Substitutions in a nanobody designed against a fungal A/B barrel protein

The target is a stress-response A/B barrel domain-containing protein from Sordariomycetes, possibly a single domain of it: MSSRLIHRVTMFKVQGADNQAQLLAAYDKLAKEQKRHGKPYIAYLCAGRSNREDPRNKGYTLVAHTKFRTMEDMRFYDNECEAHQELKALVKGLGVEAPLTVYFDGTPIVDLTHA

The starting nanobody, numbered sequentially rather than by an antibody scheme, is: QVQLQESGGGLVQAGGSLRLSCAASERIENFKIMGWFRQGPGKEREFAAAIFRRLGLTYYADSVKGRFTISRDNDKNTVYLQMNSLKPDDTAVYYCAANKKVRAFSSEYAPEYDYWGQGTQVTVSS

Here is the predicted structure of the unmutated complex.
Amino acid sequence: MSSRLIHRVTMFKVQGADNQAQLLAAYDKLAKEQKRHGKPYIAYLCAGRSNREDPRNKGYTLVAHTKFRTMEDMRFYDNECEAHQELKALVKGLGVEAPLTVYFDGTPIVDLTHA
Amino acid sequence: QVQLQESGGGLVQAGGSLRLSCAASERIENFKIMGWFRQGPGKEREFAAAIFRRLGLTYYADSVKGRFTISRDNDKNTVYLQMNSLKPDDTAVYYCAANKKVRAFSSEYAPEYDYWGQGTQVTVSS
Repeated sequence: MSSRLIHRVTMFKVQGADNQAQLLAAYDKLAKEQKRHGKPYIAYLCAGRSNREDPRNKGYTLVAHTKFRTMEDMRFYDNECEAHQELKALVKGLGVEAPLTVYFDGTPIVDLTHA
Repeated sequence: QVQLQESGGGLVQAGGSLRLSCAASERIENFKIMGWFRQGPGKEREFAAAIFRRLGLTYYADSVKGRFTISRDNDKNTVYLQMNSLKPDDTAVYYCAANKKVRAFSSEYAPEYDYWGQGTQVTVSS
């Protein structure tokens, strides 16, 4: 059994503090309501605003980092998870252009938070 | 067969308030999204508000944002549209709509909604 997780980072160009607050609140609700077969399945979820003063941010204002135990869980997140579908509809309603999403699997090389 | 029944329409002075209700013939938890559309005289039907089942997130058209509030009450099997600060331009037939699916266009796009009420008239006099 592998200890590797599937990491997923989604970055958004959400303009305006109120819109950013709405999306962050939606991620908080997602964390509470996400279920597969009646059980939570997202192994990690963190969302936050990017630092506005960092000149490298390329206009991205908000970032979500999720981790999944399996590719099947991430596919469920993309295609079937009702909570995530509602969050995606909110993102579209906020006028966010195509977010940048990447994913990868891997084992932590350094992890001082769980050692 | 799914039936949606609106009520609460009527005549109101500008600046006034109305609350529309939409009762469903089955549990409203069966619908992933419920919403309100409106059609003013000589105009096309337009989106007003929607509420999603799982997270309870709401979405509003710019023309009503800040004045209208959509909510749902699962115990009463009803979705509401609270309309405050009404303007003559809000005069329309208001339709309740619902769908058991969520797609990329689901909140604002009338053809994505499978179930519709008959409409209730709201008239705002100046």

All structures and binding outcomes here are computational predictions, not measurements.

1. The first candidate changes the binder's CDR2: F to Q at position 52, R to N at 53 and L to I at 57. F52 rests against target E86 and A89, R53 forms a salt bridge with target E82 and a backbone hydrogen bond to E86, and L57 lies against target A26, K29 and L90. The modelled interaction gets much weaker, and no reliable pose emerges. Losing an aromatic ring and a charge pair together is plausibly too costly.

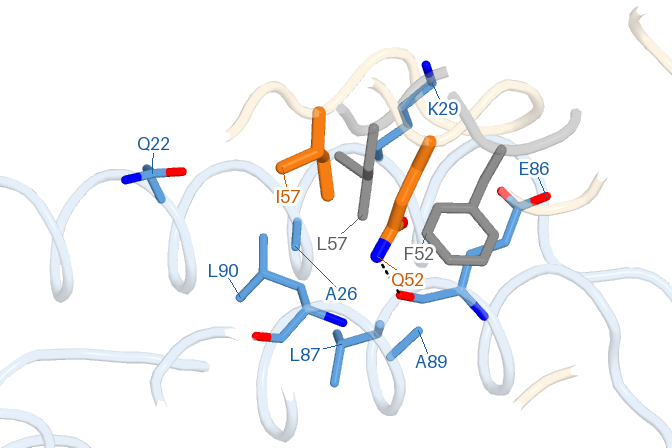
L to I at 57 and F to Q at 52 near target A26, E86, A89 and L90, with old side chains gray, new ones orange and target residues blue. Dashes in these pictures mark polar contacts in a single prediction; the text follows the consensus of the predictions, so the two can differ.

2. Next come F to G at position 52, L to A at 55 and V to G at 102. Besides F52, this involves L55, which sits against target K29, E33, A83 and E86, and CDR3's V102, which grazes target Q85. This is a far poorer predicted binder, with no dependable placement. All three substitutions strip away nonpolar surface, and the glycines may also loosen the loops.

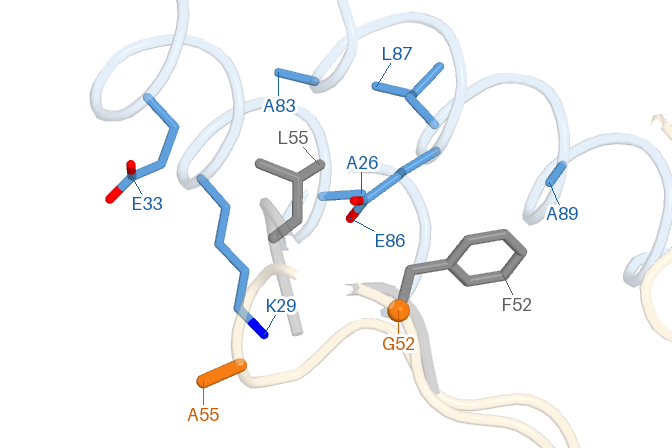
L to A at 55 and F to G at 52, overlaid on the incumbent's pose near target K29, E33, E86 and A89.

3. This candidate takes L to Q at position 57 and Y to H at 59. L57 covers target A26, K29 and L90, while Y59 has no persistent contact. The modelled interaction weakens sharply and the pose becomes uncertain. A polar amide probably suits the patch around A26 and L90 poorly, although the histidine may share the blame.

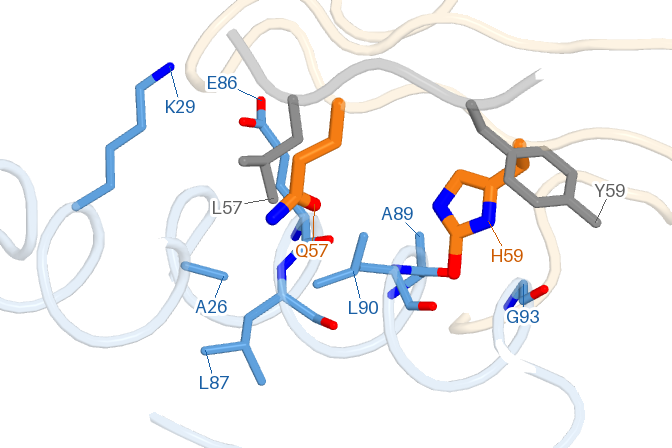
L to Q at 57 and Y to H at 59, with target A26, K29, L90 and G93.

4. Here the substitutions are R to M at position 53, V to T at 102 and R to G at 103. R53 pairs with target E82, V102 brushes target Q85, and R103 makes no lasting contact. The result is a poorer predicted binder that cannot be placed reliably. Methionine keeps much of arginine's length but has no charge to offer E82, which may explain the loss.

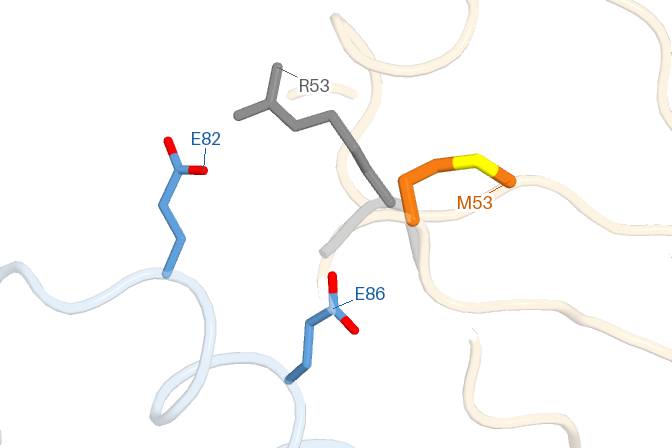
R to M at 53, with target E82 and E86.

5. The candidate combines R to F at position 54, Y to N at 59 and V to T at 102. R54 lies against target E33, E82 and A83, with a backbone hydrogen bond to E86; Y59 has no regular partner, and V102 skims target Q85. The modelled interaction gets stronger, and all three substitutions enter the incumbent. F54 keeps the arginine's contacts, suggesting that this site needs packing more than charge. N59 hydrogen-bonds to the backbone of target A89 and meets L90, while T102 still only skims Q85. Binder T58 gains a backbone hydrogen bond to target Q22, and the neighbouring leucines shift their contacts. The gain could come from either CDR2 substitution or from this general resettling.

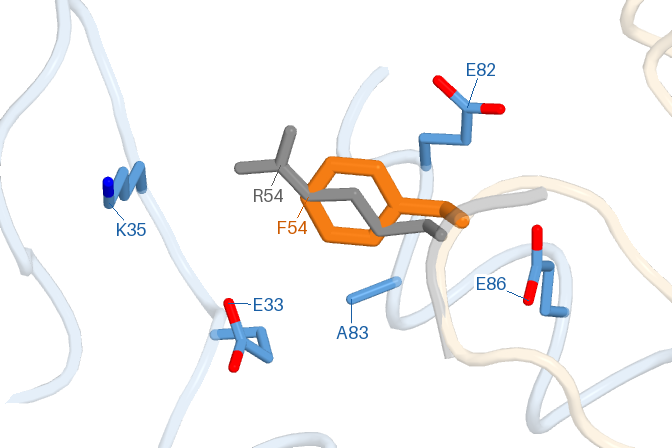
R to F at 54, with target E33, E82, A83 and E86.

6. Now come K to Y at position 32, N to Y at 59 and E to K at 112. In the incumbent, CDR1's K32 forms a salt bridge with target E82, N59 engages target A89 and L90, and CDR3's E112 has no stable contact. The candidate is a much poorer predicted binder, without a trustworthy pose. Tyrosine was already accommodated at 59 in the starting design, so suspicion falls more on the lost charge pair or the charge reversal at 112.

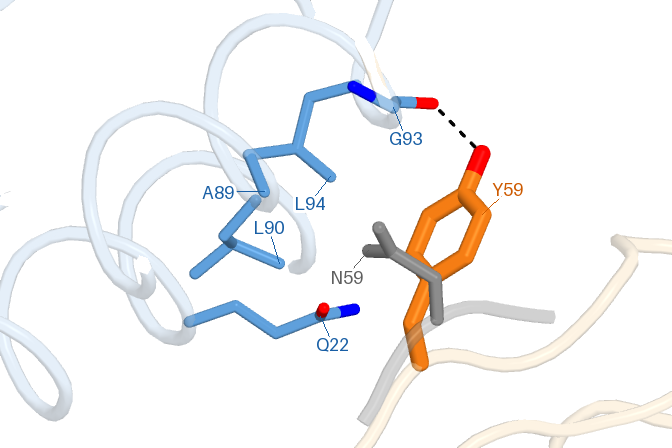
N to Y at 59, with target A89, L90 and G93.

7. The next set is L to N at position 55, N to W at 59 and E to H at 108. L55 nestles among target K29, L30, E33 and A83, N59 bonds to the target's A89 backbone, and CDR3's E108 just reaches target G93. The modelled interaction becomes far weaker, leaving the arrangement unresolved. Asparagine probably cannot replace leucine against the nonpolar parts of those side chains, and tryptophan may be too bulky at 59.

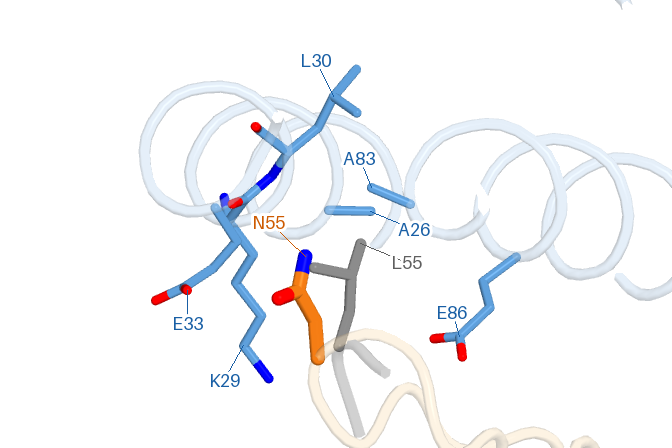
L to N at 55, superimposed on the incumbent's pose near target K29, L30, E33 and A83.

8. This candidate has F to L at position 52, F to Y at 54 and N to D at 59. F52 contacts target E86 and A89, F54 contacts target E33, E82 and A83, and N59 contacts target A89 and L90. It is a much poorer predicted binder with no credible pose. The substitutions look conservative, but leucine lacks a flat ring, tyrosine adds a hydroxyl, and aspartate cannot donate a side-chain hydrogen bond to a backbone carbonyl. Any of these could matter.

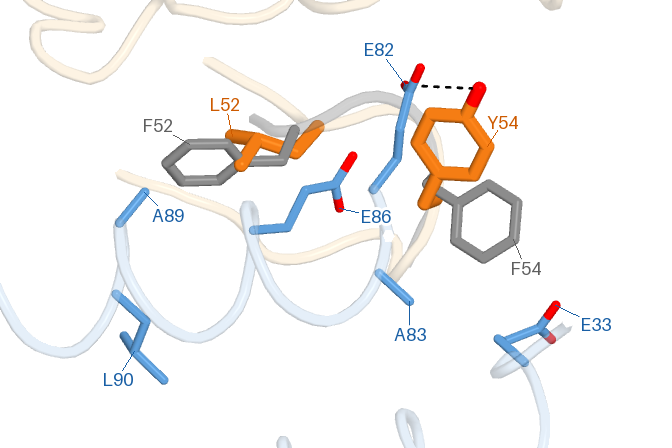
F to Y at 54 and F to L at 52, with target E33, E82, E86 and A89.

9. N to Y at position 59 is now joined by Y to F at 109 and Y to I at 113. N59 holds its hydrogen bond to target A89 and touches L90, while neither CDR3 tyrosine contacts the target consistently. The modelled interaction gets much stronger, and this becomes the incumbent. Y59 lies against target L90 and G93, where the lack of a glycine side chain can let a ring come close. F109 and I113 make no regular contact, yet binder T102 now settles against target Q85 and E86, and binder A104 against target K92. CDR2 gives up some contact with target L30 and E33. Since restoring Y59 also featured in candidate 6, an indirect reshaping of CDR3 may well contribute.

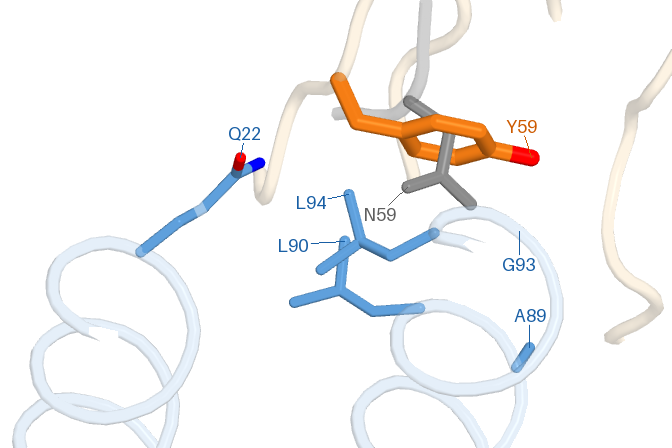
N to Y at 59, alongside target A89, L90, G93 and L94.

10. The substitutions are F to N at position 52, F to K at 54 and R to E at 103. F52 spans target E86, A89 and L90, F54 rests on target E82, A83 and E86, and R103 grazes target A89. The modelled interaction is far weaker, and no pose can be trusted. Lysine might seem suited to the glutamates, but both rings are lost, and E103 adds negative charge near an already acidic surface.

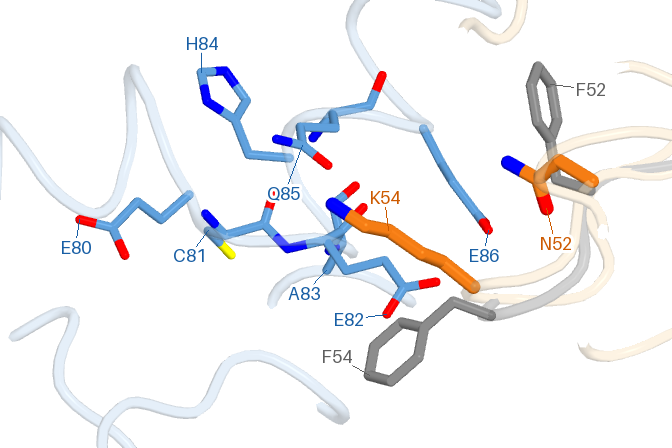
F to K at 54 and F to N at 52, overlaid on the incumbent's pose near target E82, A83 and E86.

11. This candidate pairs L to R at position 55 with L to I at 57. L55 touches target K29, E33 and A83, and L57 touches target A26, E86 and L90. The pair makes a far poorer predicted binder of uncertain orientation. Arginine could in principle reach E33, but it would also sit beside the positive K29. Isoleucine branches closer to the backbone than leucine and may fit differently.

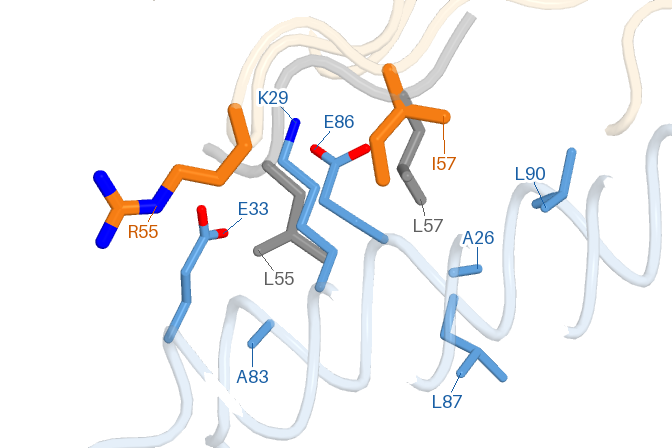
L to R at 55 and L to I at 57, with target A26, K29, E33 and L90.

12. Next are I to T at position 33, in CDR1, and R to Q at 103. I33 has no sustained target contact, and R103 only brushes target A89. The modelled interaction strengthens, so both substitutions are carried forward. T33 likewise makes no sustained contact and Q103 still brushes A89, while binder K32 picks up packing against target E82. These contacts do not really explain the gain, though a small adjustment of CDR1 is possible.

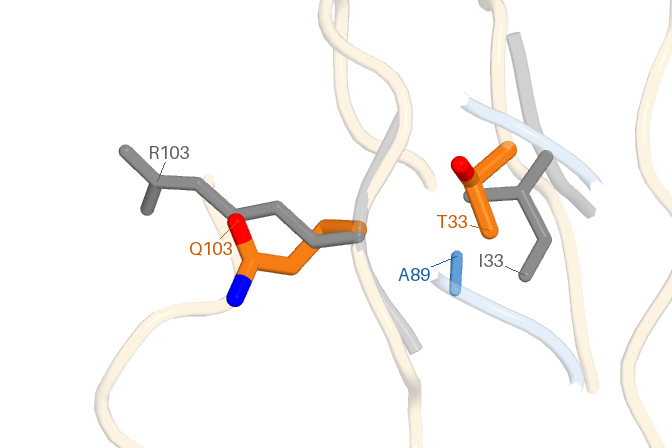
R to Q at 103 and I to T at 33, with target A89.

13. The candidate carries F to H at position 52, T to M at 58 and Y to S at 59. F52 covers target E86, A89 and L90, T58 makes a backbone hydrogen bond to target Q22, and Y59 lies on target L90 and G93. It is a much poorer predicted binder, and its placement is unreliable. Histidine is smaller and more polar than phenylalanine and serine covers little, so the packing around L90 probably suffers from both sides.

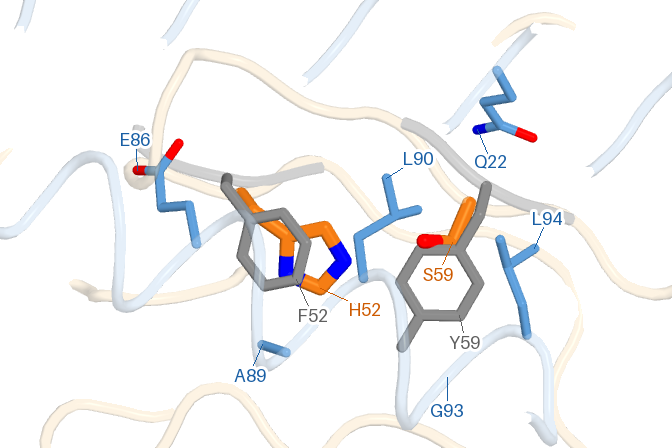
F to H at 52 and Y to S at 59, superimposed on the incumbent's pose near target E86, A89, L90 and G93.

14. Here we have F to Y at position 52, F to K at 54 and L to Y at 55. F52 meets target E86, A89 and L90, F54 meets target E82 and A83, and L55 meets target K29, E33 and A83. The modelled interaction weakens greatly, with no settled pose. All three residues normally flank target E86, and the added bulk and polarity may disturb the loop's fit there.

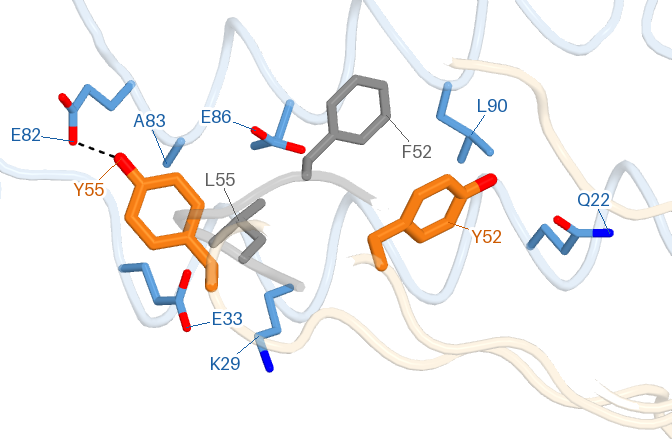
L to Y at 55 and F to Y at 52, with target K29, E33, E86 and L90.

15. This candidate makes L to F at position 57 and F to R at 105. L57 sits between target A26, E86 and L90, while CDR3's F105 lightly touches target G93. The result is a far poorer predicted binder, again lacking a reliable pose. Phenylalanine may be too large for leucine's place, or arginine may be unwelcome near target K92, which F105 contacted in the starting design.

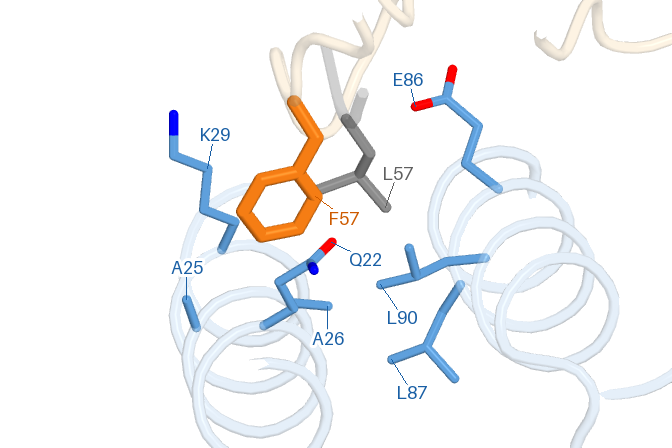
L to F at 57, with target A26, K29, E86 and L90.

16. The substitutions are L to Y at position 55, L to E at 57 and Y to F at 59. L55 lies against target K29, E33 and A83, L57 against target A26, E86 and L90, and Y59 against target L90 and G93. The modelled interaction gets much weaker and the pose is unresolved. Glutamate is the obvious suspect, since it would bring a negative charge onto a nonpolar patch beside E86, but its effect is not isolated.

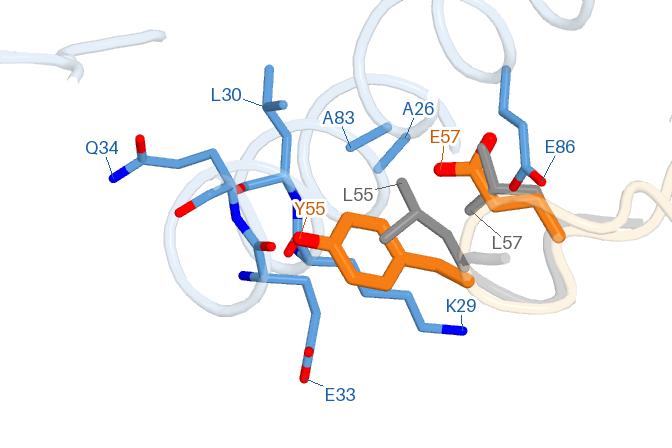
L to E at 57 and L to Y at 55, overlaid on the incumbent's pose near target A26, K29, E33 and E86.

The best design is candidate 12, a far better predicted binder than the start, with a confidently modelled interface. It carries T33, F54, T102, Q103, F109 and I113, with position 59 back to its original tyrosine. Its sequence is: QVQLQESGGGLVQAGGSLRLSCAASERIENFKTMGWFRQGPGKEREFAAAIFRFLGLTYYADSVKGRFTISRDNDKNTVYLQMNSLKPDDTAVYYCAANKKTQAFSSEFAPEIDYWGQGTQVTVSS

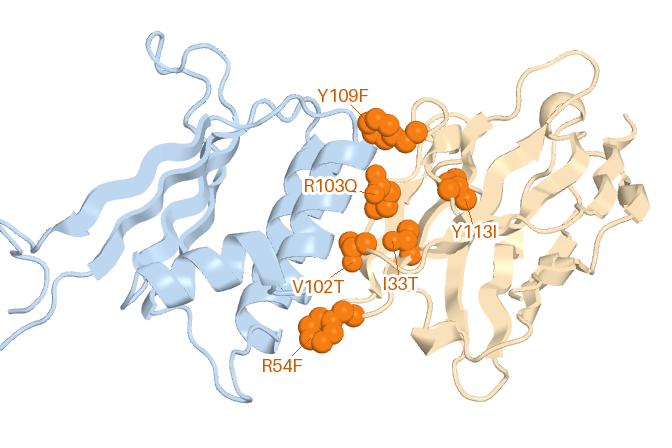
The final complex, with the target pale blue, the binder pale orange and side chains that differ from the start as orange spheres.

The predictions favor a binder that covers the target's helical surface with a closely fitted, largely hydrophobic CDR2. That means phenylalanine at 52 over target E86, A89 and L90, phenylalanine at 54 over E82 and A83, leucine at 55 against K29, E33 and A83, leucine at 57 against A26, E86 and L90, and tyrosine at 59 over L90 and G93. Polar contacts complete the fit: binder R53 forms a salt bridge with target E82, with binder K32 alongside, and residues 53 to 55 make backbone hydrogen bonds to target E86. Binder T58 bonds to target Q22, and framework K65 to target N19. In the final model, CDR3 adds T102 against target Q85 and E86, A104 against A89 and K92, and F109 against K92.

The predictions argue against removing the positive charges beside target E82, or altering the size, shape or polarity of binder residues 52, 55 and 57. Every candidate that changed one of those three fared much worse, though always with other substitutions present. The room for predicted improvement seems to lie at position 54 and in CDR1 and CDR3 residues with little direct contact.